Biochemist: The target is a CheW-like domain-containing protein from Aeromonas.

Target sequence: MDIIMNNIGSQAGESSASNYFMFRLNAGDSQYFAIDASEIKEIIVAPRLNKLPGYKGLVEGAFSLRESVVSVVDTCVAIGKRAMSPDDKKFVVVIERDKKLFGLMAAQVASIFSKNKSELLPPPPSLGSRHCITAIFNHHPDGDSKGQGRLVSVLDTGQILTSIG

Starting nanobody, numbered sequentially like the target: EVQLVESGGGLVQTGGSLRLSCTASGSVWVWISGGWYRQVPGTQYELVAGIANSTMTVYEDSVKGRFTISRDNAKNTLYLQMNSLKPEDTGMYYCAGNMHLRGVYSWGQGTQVTVSS

This is the structural model for those sequences.
């Protein structure tokens, strides 16, 4: 089946590079993550969270953002890593899915930048493991183009939020 | 669906070389991006080398200067040249590729590389 050939015309949308918001989950770790910036409602300094009775698993708590409730997760736990240090829970990246607001905890926020699909590297195999990564790219956050930059993992927010349920 | 087939793995002594190949089956393909991952069972996959666009290559720090990724679109093949092999390079090596313009990725079944001391 040549579905790829039918979608080559849509590759004209390669002019439509996606904007990525880059952040870290550990201030002392060199690993960077990104989310497609179009998914982000806003980014705020992490507020005090209200613990919600009956919630289990990844949800750390919730807070009110204007007239909406935002359920916040430990992003490291959501992607299969050890829990974030309390000192790293500094920012909340607010995203929306199915008319509900969710917050992803982040330790450090960096920048927004554009990448074409042709700059994306394949993610790791998903052979039964849940890694929540849709792509990897190389980025020079300091503007120095000598040598290799830093590898950035693009998170699958849909898969992360499914794992909460 | 694109099928990726790896070859070139095997047993080699420390200091030896292997060349891994990953051939994409099907009609006309262009490797938009590709990568080689390795894994010791029970651990996370490690990106060993990646290639994207016309000019970008990346390498895991421990293989820089020893491994070279390349592609040959005329043969639908992605390569990993592995020189100066060390026992810590032992693992199952998987190729990964994006030959679909919509970001659909494919992975091979893996080829074992074993480096003896």
């Amino acid at each position: 089946m040549d579905i790829i050939m039918n979608n080559i015309g849509s590759q004209a949308g390669e002019s439509s590079a996606s904007n990525y918001f880059m952040f870290r989950l550990n201030a002392g770790d060199s690993q960077y993550f990104a989310i497609d910036a179009s998914e982000i409602k806003e980014i705020i300094v992490a507020p005090r969270l209200n613990k919600l009775p009956g919630y289990k698993g990844l949800v750390e708590g919730a807070f009110s953002l204007r007239e909406s409730v935002v359920s916040v997760v430990d992003t490291c736990v959501a992607i299969g890593k050890r829990a974030m240090s309390p000192d790293d829970k500094k920012f909340v990246v607010v995203i929306e899915r199915d008319k509900k607001l969710f917050g992803l905890m982040a330790a450090q926020v960096a920048s927004i930048f554009s990448k074409n699909k042709s700059e994306l590297l394949p993610p790791p195999p998903s052979l039964g493991s849940r890694h929540c990564i849709t792509a990897i790219f190389n980025h020079h956050p300091d503007g120095d183009s000598k040598g290799q930059g830093r590898l950035v993992s693009v998170l699958d927010t849909g898969q992360i939020l499914t794992s909460i349920g | 669906e694109v099928q990726l087939v790896e070859s070139g793995g095997g047993l080699v002594q420390t200091g030896g070389s292997l060349r891994l190949s990953c051939t994409a089956s099907g009609s006309v393909w262009v490797w938009i991006s590709g990568g080689w991952y390795r894994q010791v069972p029970g651990t996370q996959y490690e990106l060993v080398a990646g290639i994207a666009n016309s000019t970008m290559t990346v390498y895991e720090d421990s293989v820089k200067g020893r491994f070279t990724i390349s592609r040959d679109n005329a043969k639908n093949t992605l390569y990993l040249q592995m020189n100066s092999l060390k026992p810590e390079d032992t693992g199952m090596y998987y190729c990964a590729g994006n030959m679909h313009l919509r970001g659909v990725y494919s992975w091979g079944q893996g080829t074992q590389v074993t480096v003896s001391s």

Structural biologist: Every structure and outcome here is computed, and none comes from a binding measurement.

Biochemist: Is swapping in T57R and L101Q on the nanobody favourable or unfavourable for binding?

Structural biologist: Neither; the prediction is neutral, so the starting design remains the current lead. CDR2 position 57 only grazes target Q148 with either side chain, and CDR3 position 101 has no lasting contact before or after.

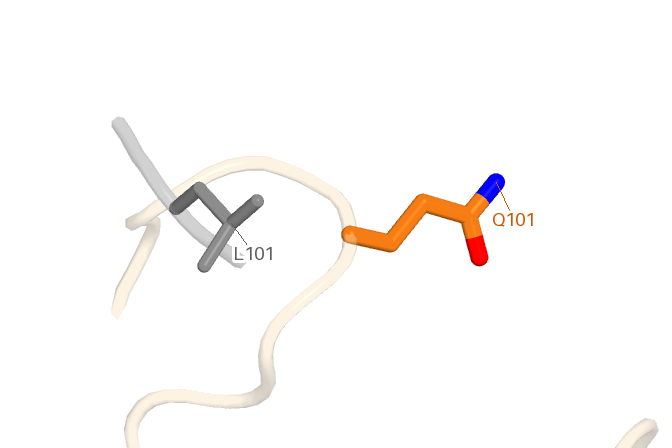
L101Q, with the old side chain gray and the new one orange; target residues, otherwise blue, are too distant to appear. Here and below, any dashes link polar atoms that lie close in one sampled model; the text goes by what most predictions agree on, which may be fewer bonds.

Biochemist: Are G34F, R102W and Y105R a help or a hindrance?

Structural biologist: A predicted hindrance. In CDR1, G34 brushes target L121 and P122. In CDR3, Y105 rests against target P122 and P123, while R102 has no regular partner. The variant has no reliable pose, so crowding at that nonpolar stretch is only a guess.

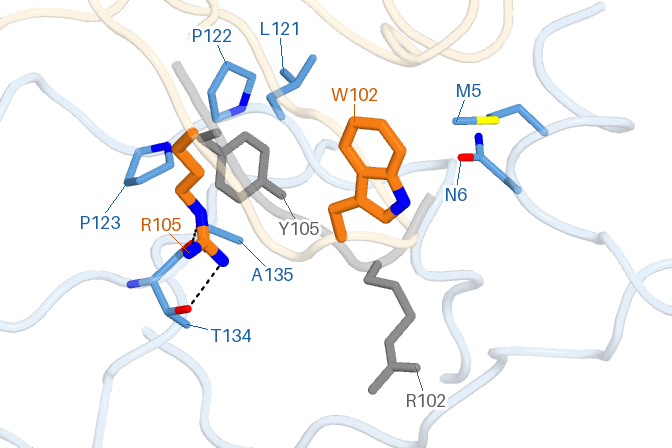
Y105R and R102W, with target residues including L121, P122 and P123.

Biochemist: Do V58H and Y59T reduce affinity?

Structural biologist: Yes, predicted affinity falls sharply. In CDR2, V58 sits against target N138, Q148 and L151, and the Y59 backbone hydrogen-bonds to that glutamine. Histidine may fit valine's place poorly, but the variant cannot be placed with confidence, and either swap could be responsible.

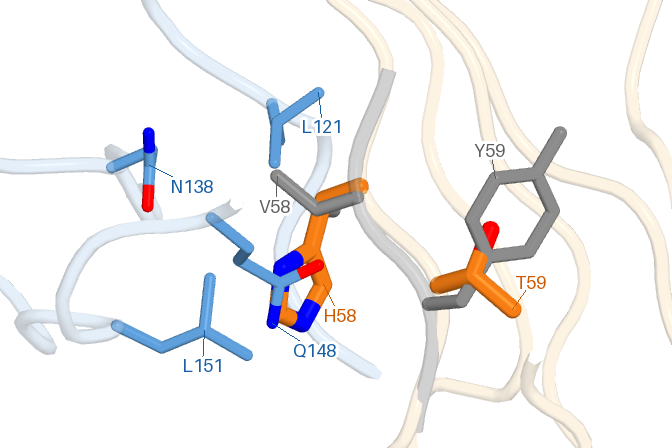
V58H and Y59T on the earlier pose, with target L121, N138, Q148 and L151.

Biochemist: Is the combination N53G, M56R, R102T and Y105T favourable?

Structural biologist: It looks neutral in the model, so it is dropped. Binder G53 keeps the backbone hydrogen bond to target S118, and position 56 trades packing against target L121 for a salt bridge with E119. Binder T105 holds target P123 but gives up P122, which binder N98 picks up. Position 102 stays free, and binder V58 loses target N138. Gains and losses may cancel.

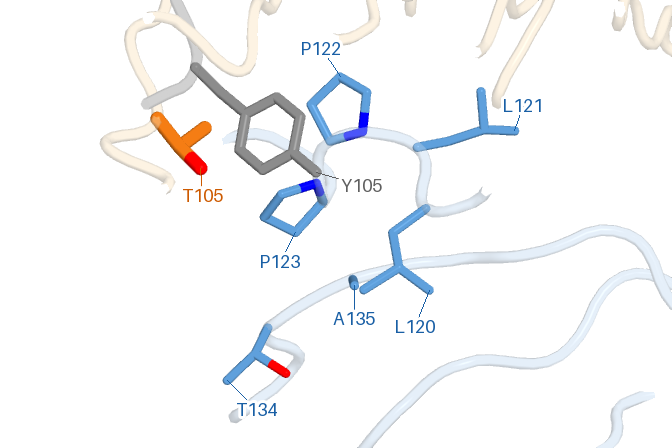
Y105T, with target L120 to P123, T134 and A135.

Biochemist: What is your verdict on N53A, N98L and Y105T?

Structural biologist: A help to predicted binding, and this becomes the current lead. Where CDR3's N98 merely grazed target P122, leucine lies against L120, L121 and P122, plausibly a better match for their hydrocarbon side chains. Binder A53 keeps its backbone bond to target S118 and adds packing there, while binder T105 again retains only target P123.

The pose also shifts: binder S54 gains a backbone bond to target S118, binder W107 reaches target H131, and binder V58 leaves target L151. No single swap can take the credit.

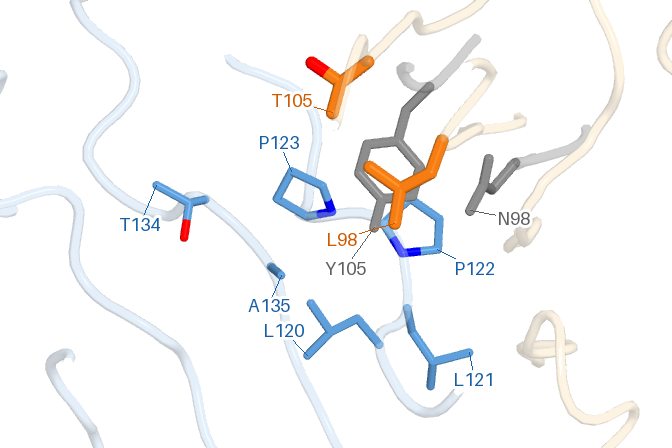
Y105T and N98L, with target L120 to P123, T134 and A135.

Biochemist: Do S33Y and G50L lower affinity?

Structural biologist: Yes, the predicted drop is large, with no dependable pose. CDR1's S33 hydrogen-bonds to the backbone of target L120, and CDR2's G50 skims target L121. Larger side chains may not fit so close to this loop.

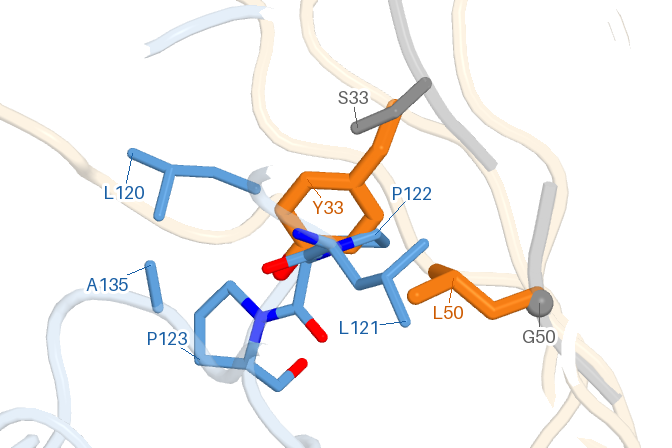
S33Y and G50L on the earlier pose, with target L120 to P123 and A135.

Biochemist: Are S54D and L101R favourable or unfavourable?

Structural biologist: Neither, by prediction, so the current lead stands. Binder D54 keeps the backbone pairing and packing with target S118, but loses serine's additional hydrogen bond and brings negative charge near target E119. Arginine at binder position 101 gives up leucine's contact with target E14.

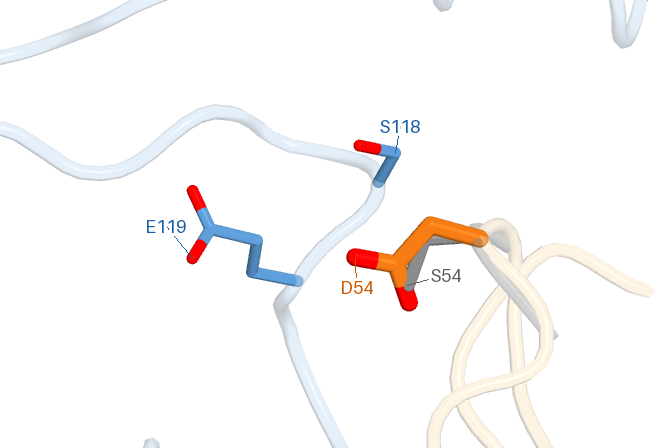
S54D, with target S118 and E119.

Biochemist: Do S33P and S54T help or hinder?

Structural biologist: They hinder predicted binding badly, leaving the pose uncertain. The two binder serines hydrogen-bond to the backbones of target L120 and S118, respectively. Proline has neither a hydroxyl nor a backbone NH, so it could break the first link, though threonine may also contribute.

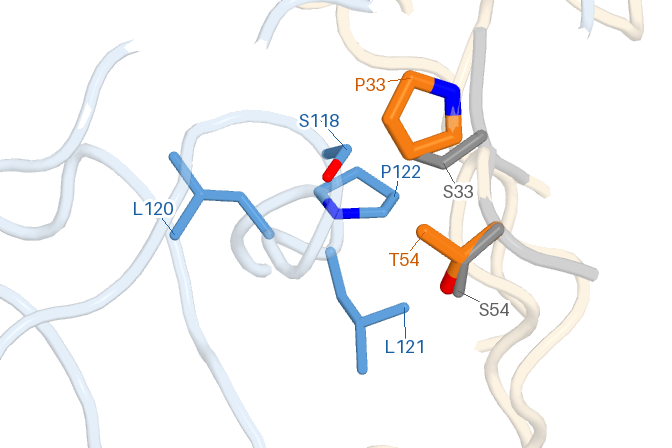
S33P and S54T, with target S118, L120, L121 and P122.

Biochemist: Do W29S, G34M, M56R and H100L reduce affinity?

Structural biologist: No, they raise predicted affinity, and all four join the current lead. Position 56 goes from grazing target N138 to a salt bridge with E119. In CDR3, L100 meets target L120, where histidine had no lasting contact. Position 29 stays free, and 34 still just brushes the target. Binder W31 also gains packing against target S118, and binder S54 a hydrogen bond to target E119.

Charge pairing and leucine-to-leucine packing are plausible contributors, although the same salt bridge appeared in an earlier neutral variant.

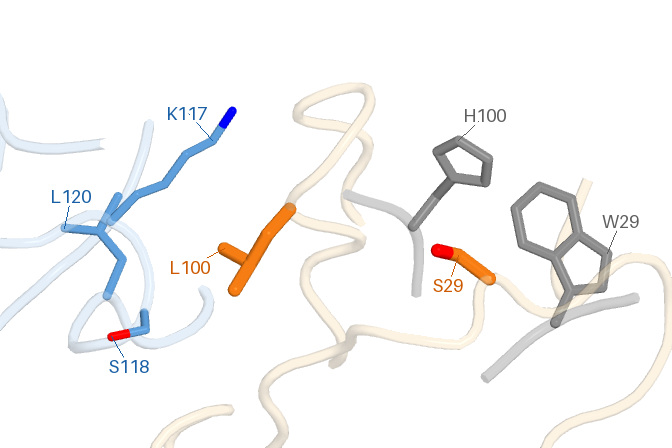
H100L and W29S, with target K117, S118 and L120.

Biochemist: Is V30T with A52H favourable for binding?

Structural biologist: Unfavourable, the model says. Position 30 stays unengaged. Binder H52 keeps alanine's contact with target E119, reaches L121 and hydrogen-bonds to S118. However, binder A53 and S54 lose their backbone bonds to that serine, and binder W31 its packing there. The larger ring probably disturbs CDR2's alignment.

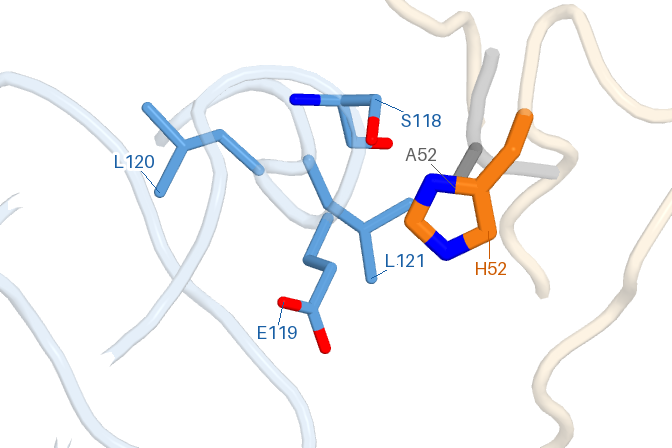
A52H, with target S118 to L121.

Biochemist: And W31I, M34V, A52F and S54Y: help, hindrance or neither?

Structural biologist: A major predicted hindrance. In the current lead, W31 touches target A12 and S118, binder M34 is peripheral, and binder A52 and S54 fit against target S118 and E119. Aromatic rings could crowd that fit, but there is no trustworthy pose to confirm it.

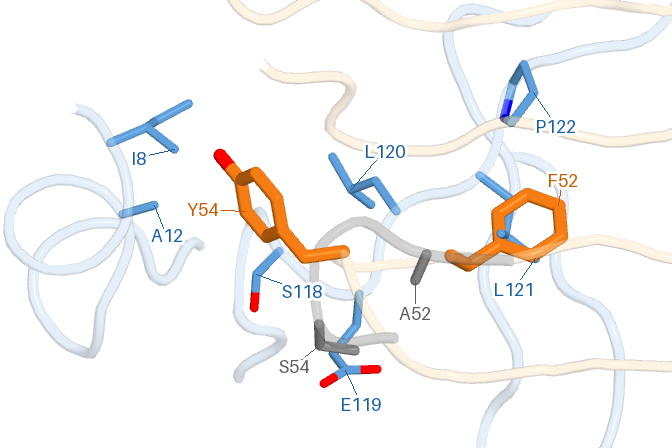
A52F and S54Y on the earlier pose, with target residues including S118 to P122.

Biochemist: Do V30S, W31L and L101R weaken binding?

Structural biologist: No, computed affinity stays about level, and they are not kept. Position 30 remains free, 31 loses target A12 and S118, and 101 loses a glancing touch on target Q11. Binder Y45 and L98 gain target L127 and L121, respectively. The tryptophan's contacts seem dispensable.

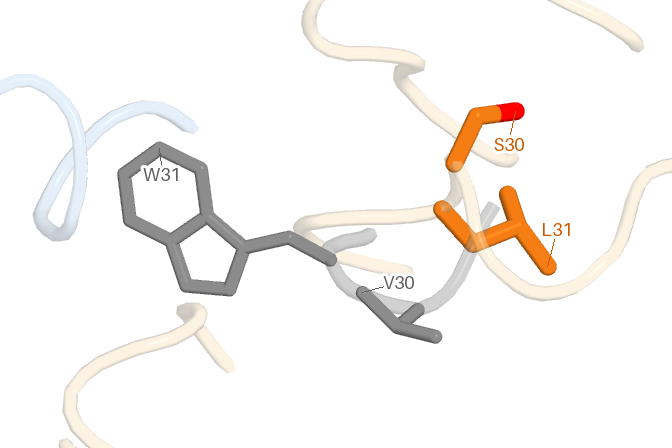
W31L and V30S, with no target residue near enough to draw.

Biochemist: Are G35P, A52V, S54Y and L100F favourable or unfavourable?

Structural biologist: Strongly unfavourable in the prediction. Beforehand, binder G35 skims target P122, binder A52 and S54 engage target E119 and S118, and binder L100 meets target L120. Every swap adds bulk, and proline restricts the backbone, but without a reliable pose the cause stays open.

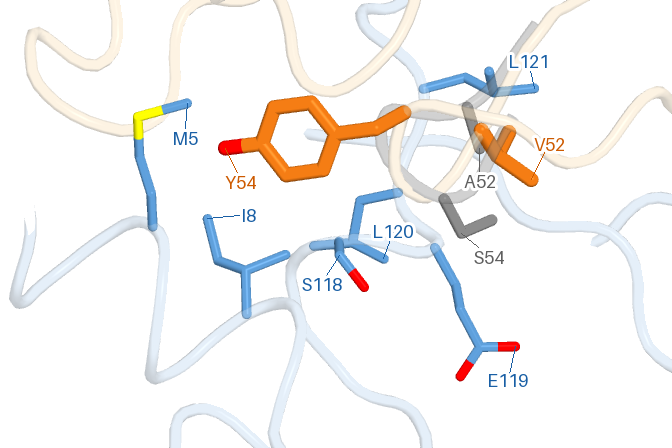
A52V and S54Y, with target M5, I8 and S118 to L121.

Biochemist: What is your verdict on Y59P and L101Q?

Structural biologist: A hindrance, as modelled. Binder Y59 has no lasting contact in the current lead, whereas proline gains a backbone hydrogen bond to target Q148 and packing against L151. Position 101 stops grazing target Q11. The pose shifts, and binder A53 and S54 lose their backbone bonds to target S118, while binder W31 loses its packing there. Those losses apparently outweigh the gains.

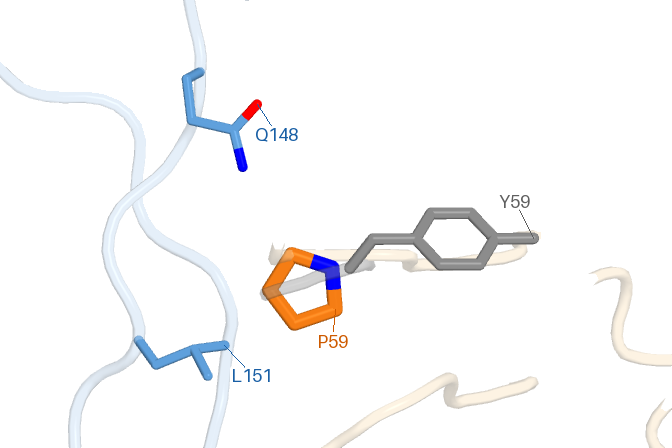
Y59P, with target Q148 and L151.

Biochemist: Do W31D and L101R reduce affinity?

Structural biologist: No, predicted affinity rises, making this the current lead. Position 31 gives up target A12 and S118, position 101 gives up its light touch on target Q11, and neither finds a lasting partner. The contacts don't explain the gain. L101R appeared in neutral variants before, which points toward the aspartate without proving it.

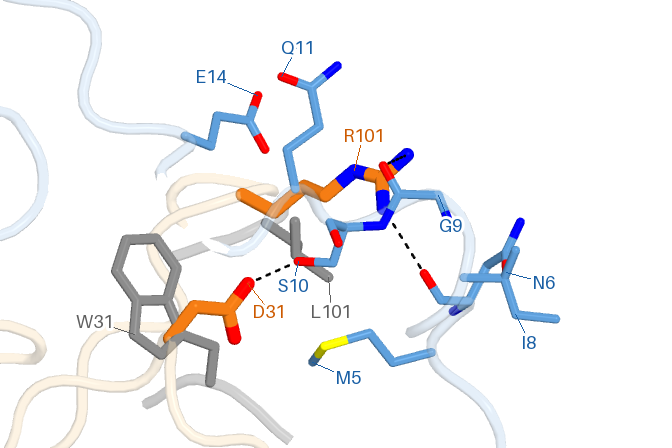
W31D and L101R, with target residues including I8, Q11 and E14.

Biochemist: Is the set G50P, A52F, R56S and L98T favourable?

Structural biologist: It is predicted to be highly unfavourable. Position 50 still skims target L121, but binder F52 leaves target E119 for L121, F137, N138 and L151. Binder S56 trades the salt bridge for a hydrogen bond to target N138, and binder T98 only grazes the patch leucine covered.

In the shifted pose, binder S33 bonds to target S118 instead of L120, and framework Y37 loses packing against target P123 and P125. The nanobody seems pushed out of register.

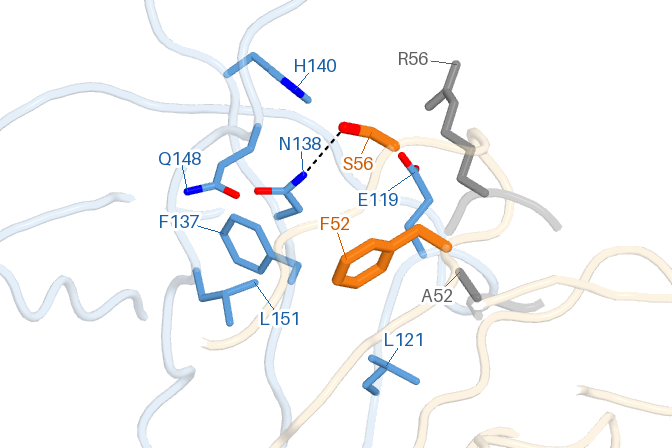
A52F and R56S, with target residues including E119, L121, F137 and N138.

Biochemist: Do S29T, L98I and R101K help or hinder?

Structural biologist: Neither, really, in the prediction, so they are not kept. Positions 29 and 101 remain unengaged. Binder I98 keeps target P122 but loses L120. Binder L100 gains target S118, while binder Y37 loses its packing against target P122. A similar hydrophobic side chain seems tolerated at 98.

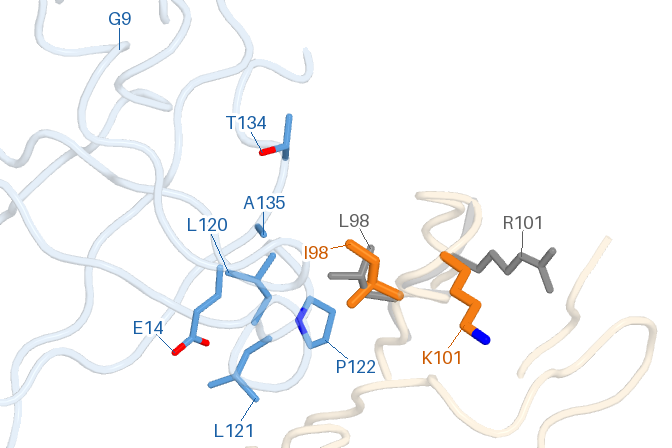
L98I and R101K, with target residues including E14 and L120 to P122.

Biochemist: Which design is best overall?

Structural biologist: The one carrying W29S, W31D, G34M, N53A, M56R, N98L, H100L, L101R and Y105T. Its predicted binding is far better than the starting design's, and its interface is modelled with confidence.

Final sequence: EVQLVESGGGLVQTGGSLRLSCTASGSVSVDISMGWYRQVPGTQYELVAGIAASTRTVYEDSVKGRFTISRDNAKNTLYLQMNSLKPEDTGMYYCAGLMLRRGVTSWGQGTQVTVSS

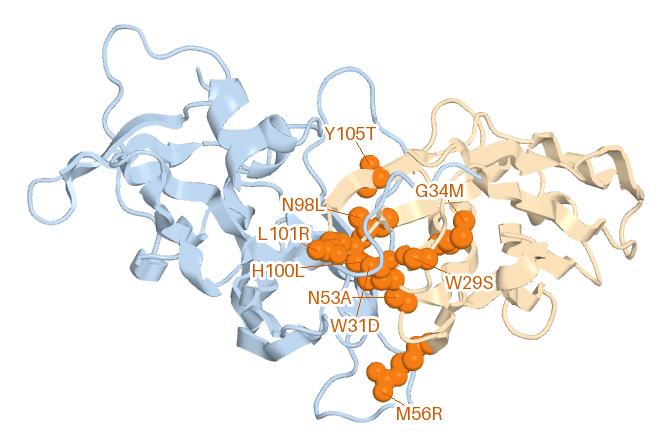
The final complex, with the target pale blue, the binder pale orange and the changed side chains as orange spheres.

Biochemist: What does this target want from a binder?

Structural biologist: The predictions favour nonpolar cover for target L120 to P125. Framework aromatics Y37, Y45, Y94 and W107 line the prolines, with Y37 and W107 also bonding to the target backbone, though none of these was varied. CDR3 adds a small A96, a hydrophobic side chain at 98 and T105. Binder L47 and V58 extend the packing toward target I136, L151 and N138.

They also favour binder S33 bonding to target L120, small residues at binder 52 to 54 that preserve backbone pairing with target S118, and arginine at binder 56 opposite target E119. Binder position 31 can be polar.

They disfavour bulk at binder 52 and new contacts gained at the cost of that backbone pairing. Variants with proline at 33, 35, 50 or 59, tyrosine at 33 or 54, or histidine at 58 also fare worse, though each of those swaps comes with others.